The binder studied here, a 67-residue minibinder, covers a surface of helices, strands and loops on a Clan AA aspartic protease from Bacteroidales. All structures and outcomes are computed, so experiments might tell a different story.

Target sequence: MEIKIPIEIVELEDNSFHIIVSLQIGSIEGDFIIDTGASVTVIDKLTPFTYEPLDDVSEINSGGVCGEINEVQLVNITALQIGNHTIENVHAAVIDLQYVNSLYDKHLQRRIAGLLGSDFLVRHEAVIDYGNKALTLKVSA

Starting binder: SPETERRRFRVIYFALFTAFRSLLGHGNDEVFDALEAFREAIDSPDFSPEEARERYKELEEALKRLQ

The predicted pose of the binder on its target:
Amino acid sequence: MEIKIPIEIVELEDNSFHIIVSLQIGSIEGDFIIDTGASVTVIDKLTPFTYEPLDDVSEINSGGVCGEINEVQLVNITALQIGNHTIENVHAAVIDLQYVNSLYDKHLQRRIAGLLGSDFLVRHEAVIDYGNKALTLKVSA
Amino acid sequence: SPETERRRFRVIYFALFTAFRSLLGHGNDEVFDALEAFREAIDSPDFSPEEARERYKELEEALKRLQ
């Protein structure tokens, strides 16, 4: 089944455009940048989202090797709500976006809660419709 | 293993580059230099997790100075 979610197109300095979509994890709603150039979906470490740790990196890369890296936590988001639809088992890296958010706040008075990367966009066969300001995703019924 | 740590650092690099990409041209050569140094340490044929971690800390300090 397909769902359409409104997106917001914002302009940063130097004629740079970002695409923002709102979504919810648990009881917390947050703005995510849609980034087709990112391989990995990211959630902000300082946003208190609920998630489960992944045992290793293999679930992101299928067949990766487990190791300990204190700077990045790899997680599973059991349920992510977008466009009033629940998507299950979204993988992400938890990264401190405090410094990026300082710049977003200074320039746009905005805060981002994460980035939707190509891992998510490919999984859901995403279509970014700039003309209608919508994101179309294929999801399960 | 060192290769597992390389992969994790590469995830960090792409996530940070992605998050900061729209702002890289905002006149902050220090952050650009630190990102490149981090990438070079990650992609080095003589990869050292300790060196990559040190380049990551330098990147964090550069990001802090944007404030």

Substitutions are always in the binder. Each mutant is made from, and compared with, the parent, meaning the best design so far.

Problem: Characterise the predicted binding outcome of Ser1Trp/Thr18His/His26Gln.

Solution: Unchanged binding, and the parent stays. Neither the starting design nor this mutant, altered in the first helix and its flanking loops, docks convincingly, so there are no contacts to compare.

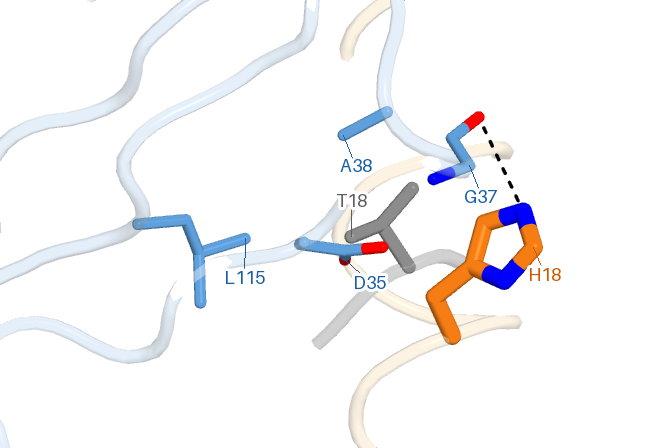
Thr18His near target Asp35 and Leu115, with the old side chain gray, the new one orange and target residues blue. Only one of the repeated predictions is pictured each time, with dashes for its possible hydrogen bonds; the text follows the consensus of the predictions, so the two can differ.

Problem: Is the predicted binding of Val11Ile stronger or weaker?

Solution: Stronger, making this the new parent. A credible binding mode appears, with Ile11 of the first helix against target Val40 and Ala93. Isoleucine's extra carbon probably fills this nonpolar patch better.

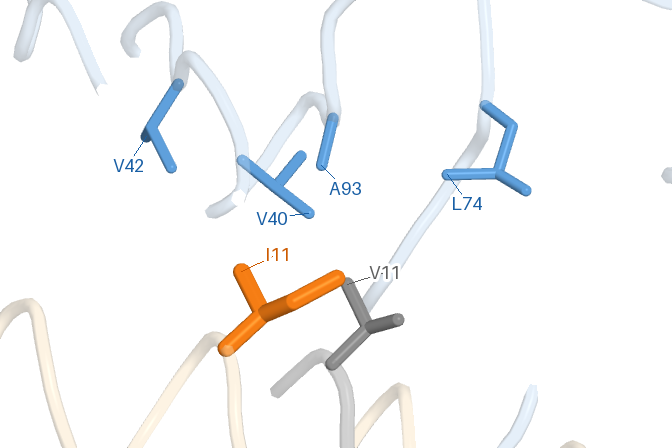
Val11Ile with target Val40, Val42, Leu74 and Ala93.

Problem: Does Ala19Gln/Arg21Leu/Ser22Thr strengthen predicted binding?

Solution: No, it gets far weaker, and the parent stays. In the parent's first helix, Ala19 touches target Val100, Arg21 lies against target His18, and Ser22 grazes that histidine. The mutant has no reliable placement. Polar glutamine may suit Val100 poorly, but no substitution is isolated.

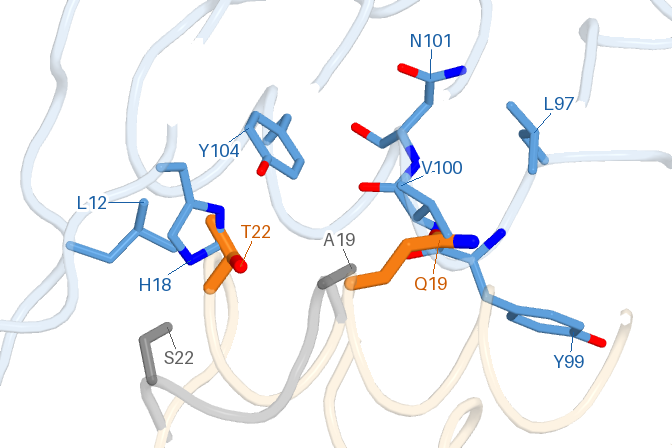
Ala19Gln/Ser22Thr laid onto the parent's pose, with target Leu12, His18 and Val100.

Problem: Characterise the modelled binding of Ile11Phe/Ala15Asn/Leu23Ala.

Solution: Severely impaired, so the mutant is dropped. It no longer docks convincingly. In the parent, Ile11 meets target Val40 and Ala93, Ala15 brushes target Ile95, Val100 and Leu115, and Leu23 meets target Leu103. Added bulk, added polarity or a shortened side chain could each disturb this nonpolar face.

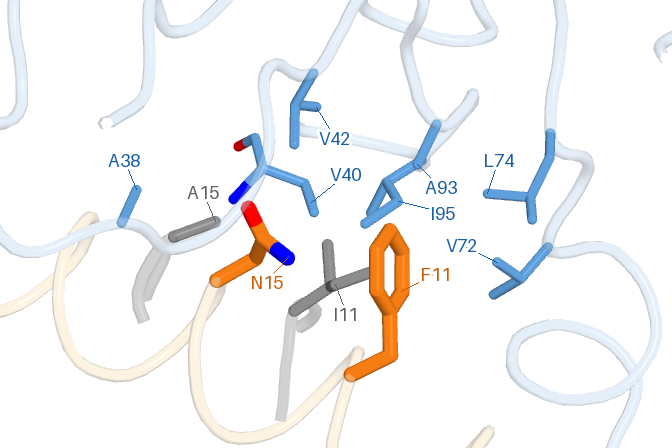
Ile11Phe/Ala15Asn with target Val40, Val42, Ala93 and Ile95.

Problem: Is Arg8Lys/Ile12Leu/Ala15Val expected to bind more strongly or more weakly?

Solution: More strongly, and it becomes the parent. The binder shifts. Where Arg8 lay on target Ile60 and Val72, Lys8 forms a salt bridge with target Asp55 and rests on Ile69, Val72 and Leu74, a setting suited to its charged tip and nonpolar stem. Leu12 adds target Glu71 and Ile95 to the existing Val72 contact, while Val15 presses on target Ile95 and Leu115. Any of these may contribute.

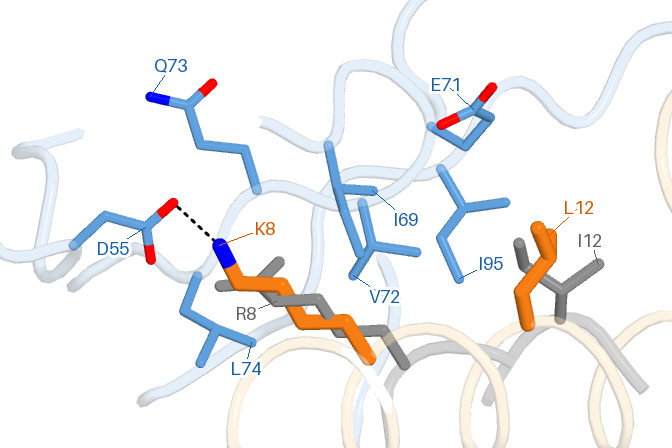
Arg8Lys/Ile12Leu with target Asp55, Ile69, Val72 and Ile95.

Problem: Does Ile11Asp/Glu50Gln/Leu63Ala improve computed binding?

Solution: No, it weakens greatly, and the parent stands. Asp11 loses isoleucine's contact with target Val40 and the binder moves, plausibly because a carboxylate is ill suited to a nonpolar patch. In the third helix, Ala63 still touches target Tyr99, and position 50 stays clear of the target.

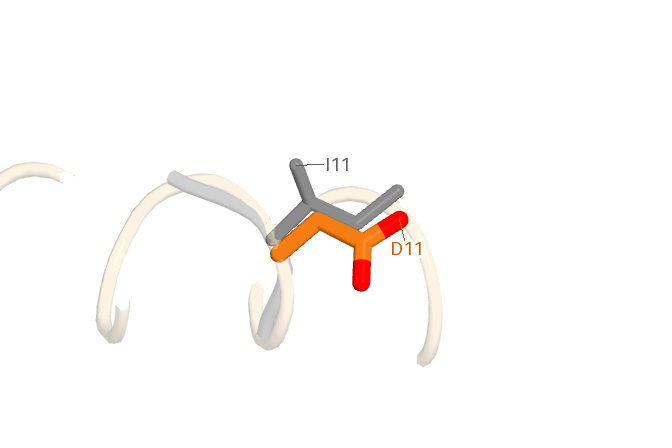
Ile11Asp, with the parent laid onto the new pose and no target residue close enough to draw.

Problem: Characterise the predicted effect of Leu12Ile/Val15Ile/Glu60Leu.

Solution: Greatly impaired binding, so nothing is kept. Ile12 loses target Glu71, and Ile15 trades target Ile95 and Leu115 for Val42. Leu60 touches target Tyr99, as glutamate did. Farther along, binder Phe20 and Leu24 lose target Val100 and Leu103 respectively, suggesting that the bulkier residue 15 may unseat the helix.

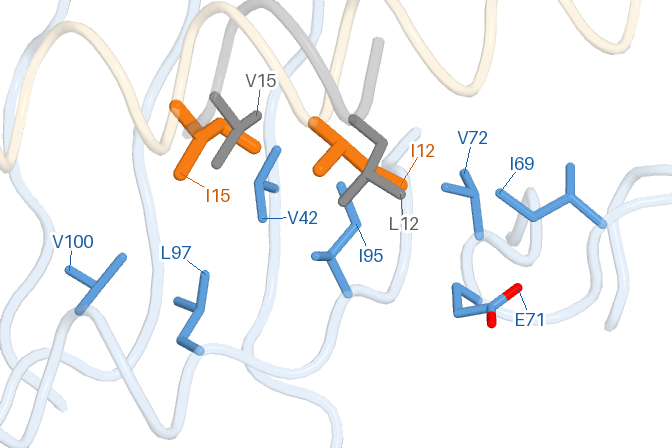
Val15Ile/Leu12Ile with target Val42, Glu71, Val72 and Ile95.

Problem: Pick the word for the modelled binding of Phe14Gly/Ala19Pro/Glu50Val/Lys64Asp: stronger or weaker?

Solution: Stronger, and all these substitutions carry forward. Asp64 hydrogen-bonds to target Tyr99, which lysine only grazed. Pro19 keeps alanine's contact with target Val100, Gly14 brushes target Asp35 where phenylalanine had no lasting partner, and position 50 remains uninvolved. The new hydrogen bond may help, but is not tested alone.

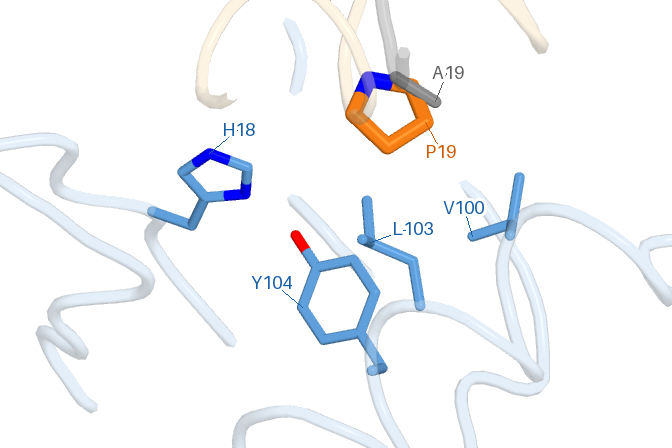
Ala19Pro with target His18, Val100, Leu103 and Tyr104.

Problem: Does Thr4Met/Glu61Ala/Leu66Val strengthen predicted binding?

Solution: No, it gets weaker, and the parent remains. Met4 gives up threonine's hydrogen bond to target Glu59 and lies on target Leu74. The binder shifts and Lys8 loses that same leucine, perhaps displaced by the methionine. Positions 61 and 66 have no stable target partner before or after.

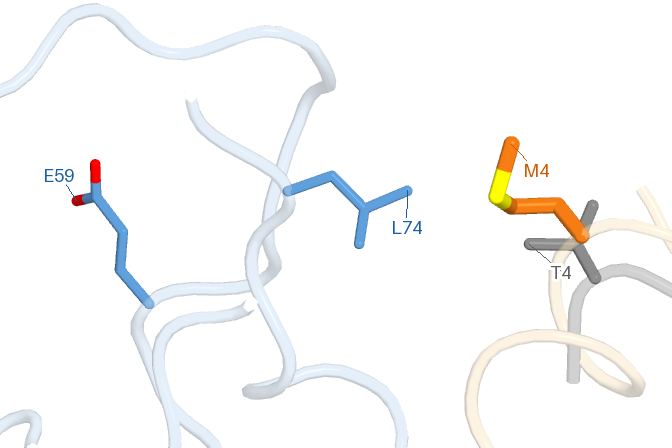
Thr4Met with target Glu59 and Leu74.

Problem: Characterise the computed binding of Ser1Thr/Phe9Arg/Leu63Tyr/Gln67Thr.

Solution: Severely impaired, and the mutant is discarded. The binder is repositioned, with Arg9 on target Ile60 where Phe9 covered Ile69. Tyr63 and Thr67 both move to target Glu13, giving up leucine's contact with Tyr99 and glutamine's hydrogen bond to Ser102. Thr1 loses a faint touch on target Glu59. The lost nonpolar packing probably contributes.

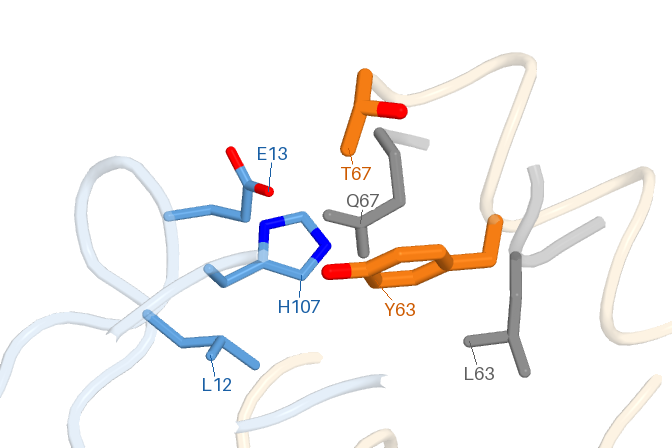
Gln67Thr/Leu63Tyr, with the parent laid onto the new pose, near target Leu12, Glu13 and His107.

Problem: Is the predicted binding of Ser44Arg stronger or weaker?

Solution: Neither; it is about equal, and the parent stays. This loop position makes no lasting contact with the target as either serine or arginine.

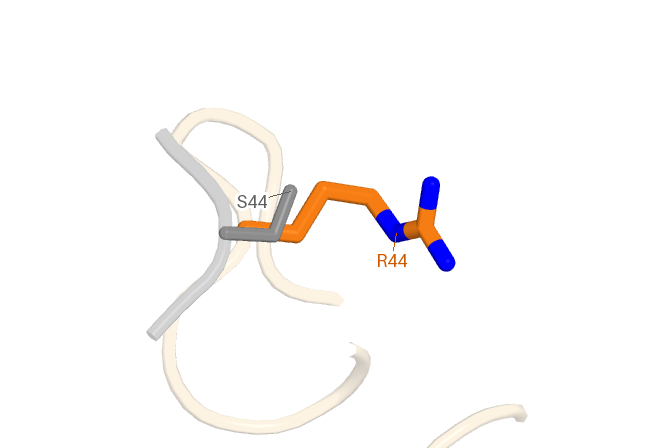
Ser44Arg, with no target residue close enough to draw.

Problem: Does Glu5Thr/Val15Ala/Lys57Arg strengthen modelled binding?

Solution: Yes, giving a new parent. Glu5 lay on target Ile69, whereas Thr5 hydrogen-bonds to the backbone of target Gly67. Removing a negative charge near this acidic loop may also help. Ala15 only brushes target Val42 and Leu115, which valine packed against, so firm contact there seems dispensable. Position 57 stays off the interface.

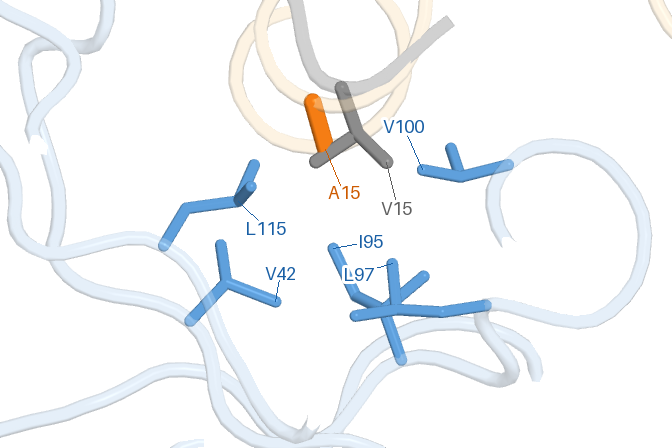
Val15Ala with target Val42, Ile95, Val100 and Leu115.

Problem: Characterise the predicted outcome of Gly14Glu/Pro19Phe/Asp64Glu.

Solution: Essentially unchanged binding, so the parent is retained. Glu14 gains hydrogen bonding to target Ser39, and Glu64 preserves the bond to target Tyr99. Phe19 reaches beyond Val100 to target Leu12, His18, Ile33, Leu103 and Tyr104. The contacts do not explain why this brings no gain.

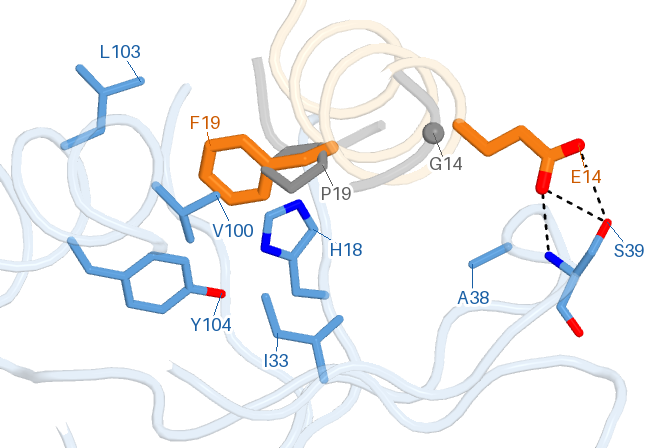
Pro19Phe/Gly14Glu with target His18, Ile33, Ser39 and Val100.

Problem: Is Thr5Phe/Arg53Phe/Leu63Ala/Gln67Met expected to bind more strongly or more weakly?

Solution: More weakly, and it is set aside. Phe5, Phe53 and Met67 spread over more of the target, but forfeit the hydrogen bond to Gly67, the salt bridge with Glu71 and the hydrogen bond to Ser102, respectively. Ala63 keeps target Tyr99. Extra nonpolar contact apparently fails to repay the lost polar pairings.

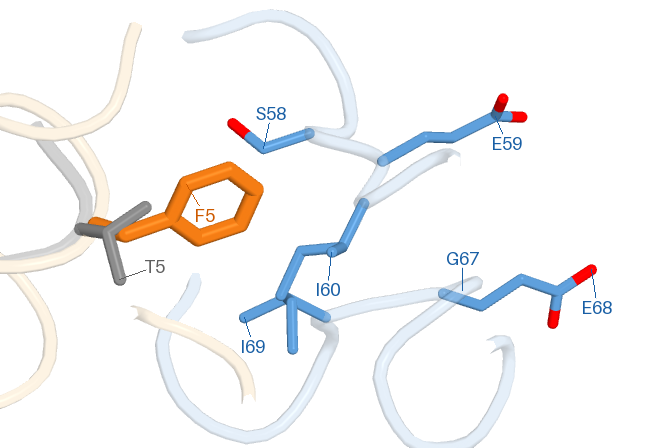
Thr5Phe with target Glu59, Ile60, Gly67 and Ile69.

Problem: Does Ser1Lys/Thr4Lys/Leu23Ile improve computed binding?

Solution: No, it stays about the same, as does the parent. Lys4 turns a glancing contact with target Glu59 into a salt bridge, while Lys1 loses touch with it. Ile23 keeps target Leu103 and adds target Leu12 and Glu13. A salt bridge near the binder's tip may be too exposed to count for much.

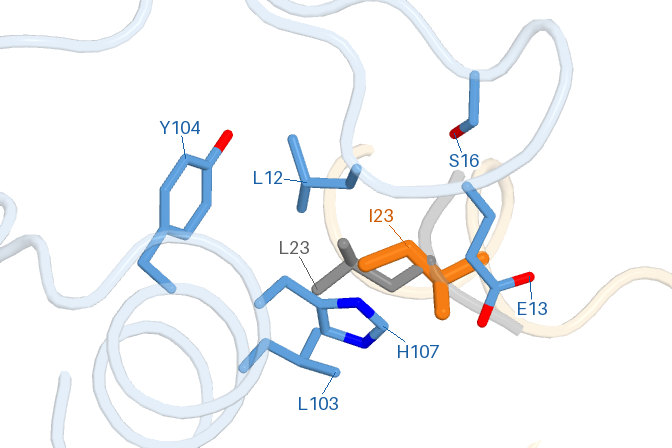
Leu23Ile with target Leu12, Glu13 and Leu103.

Problem: Characterise the modelled binding of Thr4Asn/Leu23Glu/Asp64Ile.

Solution: About unchanged, and the parent holds. Asn4 hydrogen-bonds to target Glu68, and Glu23 touches target Leu103 as leucine did. Ile64 cannot keep the hydrogen bond to target Tyr99, but binder Glu60 picks one up, which may compensate.

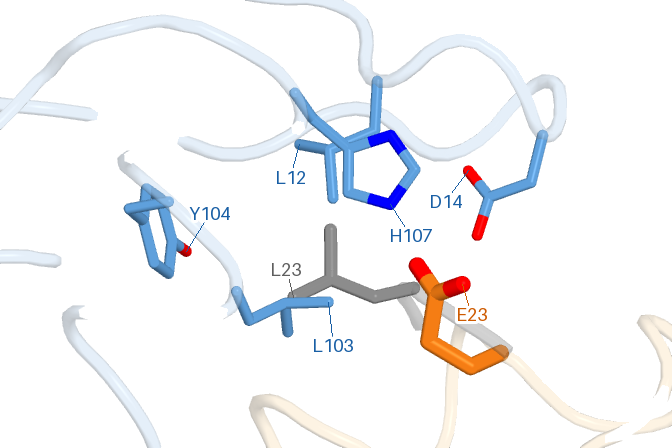
Leu23Glu with target Leu12, Leu103 and Tyr104.

Problem: Is the predicted binding of Thr18Gly/Phe20Leu/His26Asn stronger or weaker?

Solution: Stronger, and this becomes the parent. Gly18 drops threonine's contact with target Asp35. Leu20 only grazes target Leu103, where phenylalanine covered both it and Tyr99, and loop position 26 stays uninvolved. Binder Leu24 gains Leu103, so smaller side chains may let the helix settle, though the contacts hardly explain the improvement.

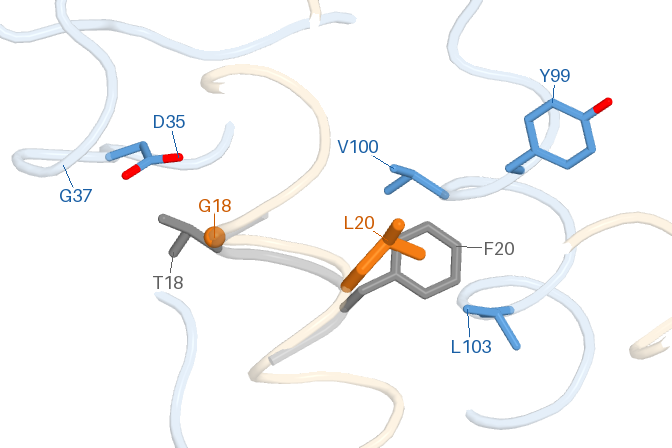
Phe20Leu/Thr18Gly with target Asp35, Tyr99 and Leu103.

Problem: Does Lys8Phe/Ala15Asn/Leu23Ile strengthen predicted binding?

Solution: No, it gets far weaker, and the parent stays. The binder shifts. Phe8 keeps target Val72 and Leu74 but loses the salt bridges to Asp55 and Glu68 and the hydrogen bond to Val72's backbone. Asn15 brings an amide among mostly nonpolar neighbours, and Ile23 loses target Leu103 and Tyr104. Since Ile23 was tolerated in an earlier mutant, positions 8 and 15 are the likelier causes.

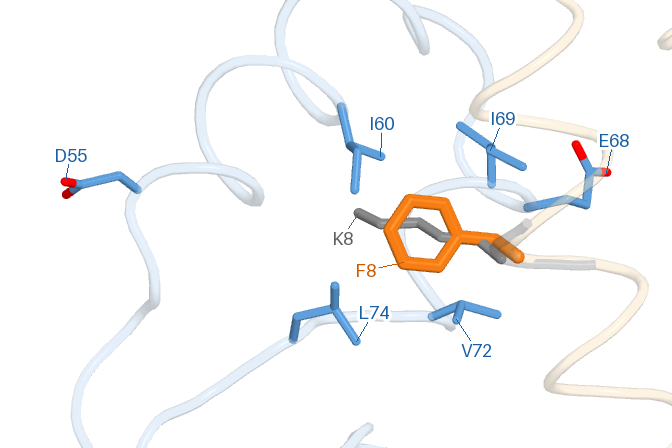
Lys8Phe with target Asp55, Glu68, Val72 and Leu74.

The best design overall is the parent established by Thr18Gly/Phe20Leu/His26Asn. It docks with confidence and is predicted to bind far better than the start.

Final binder: SPETTRRKFRILYGALFGPLRSLLGNGNDEVFDALEAFREAIDSPDFSPVEARERYRELEEALDRLQ

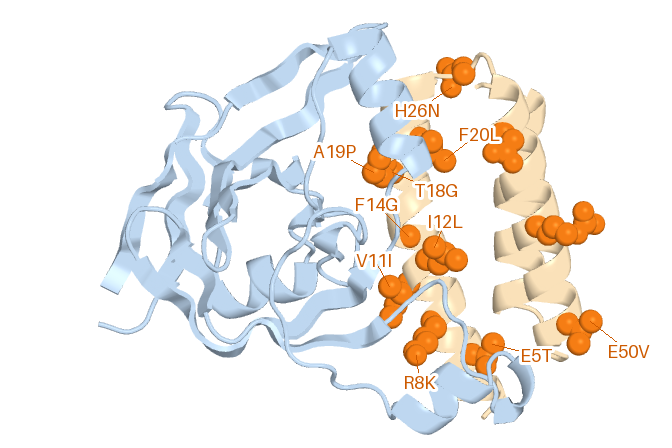
The final complex, with the target pale blue, the binder pale orange and side chains that differ from the start as orange spheres.

The predictions favor a first helix with closely fitted nonpolar side chains: isoleucine at 11 against target Val40, leucine at 12 against target Val72 and Ile95, and a small residue, alanine or valine, at 15. Phe9 covers target Ile69, Pro19 meets target Val100 and Leu115, and Leu23 and Leu24 meet target Leu103, although 19 and 23 tolerate some variation. Only Ile11's benefit is shown in isolation.

Around this core, the predictions favor polar partners: lysine at 8 for target Asp55 and Glu68, threonine at 5 for the backbone of target Gly67, and arginine at 53 for target Glu71. Target Tyr99 is served by leucine at 63 and a hydrogen-bonding carboxylate at 64 or 60. Judging from mutants with several substitutions, it seems best to avoid charge or aromatic bulk at 11, asparagine or isoleucine at 15, and phenylalanine in place of the polar residues at 5, 8 and 53.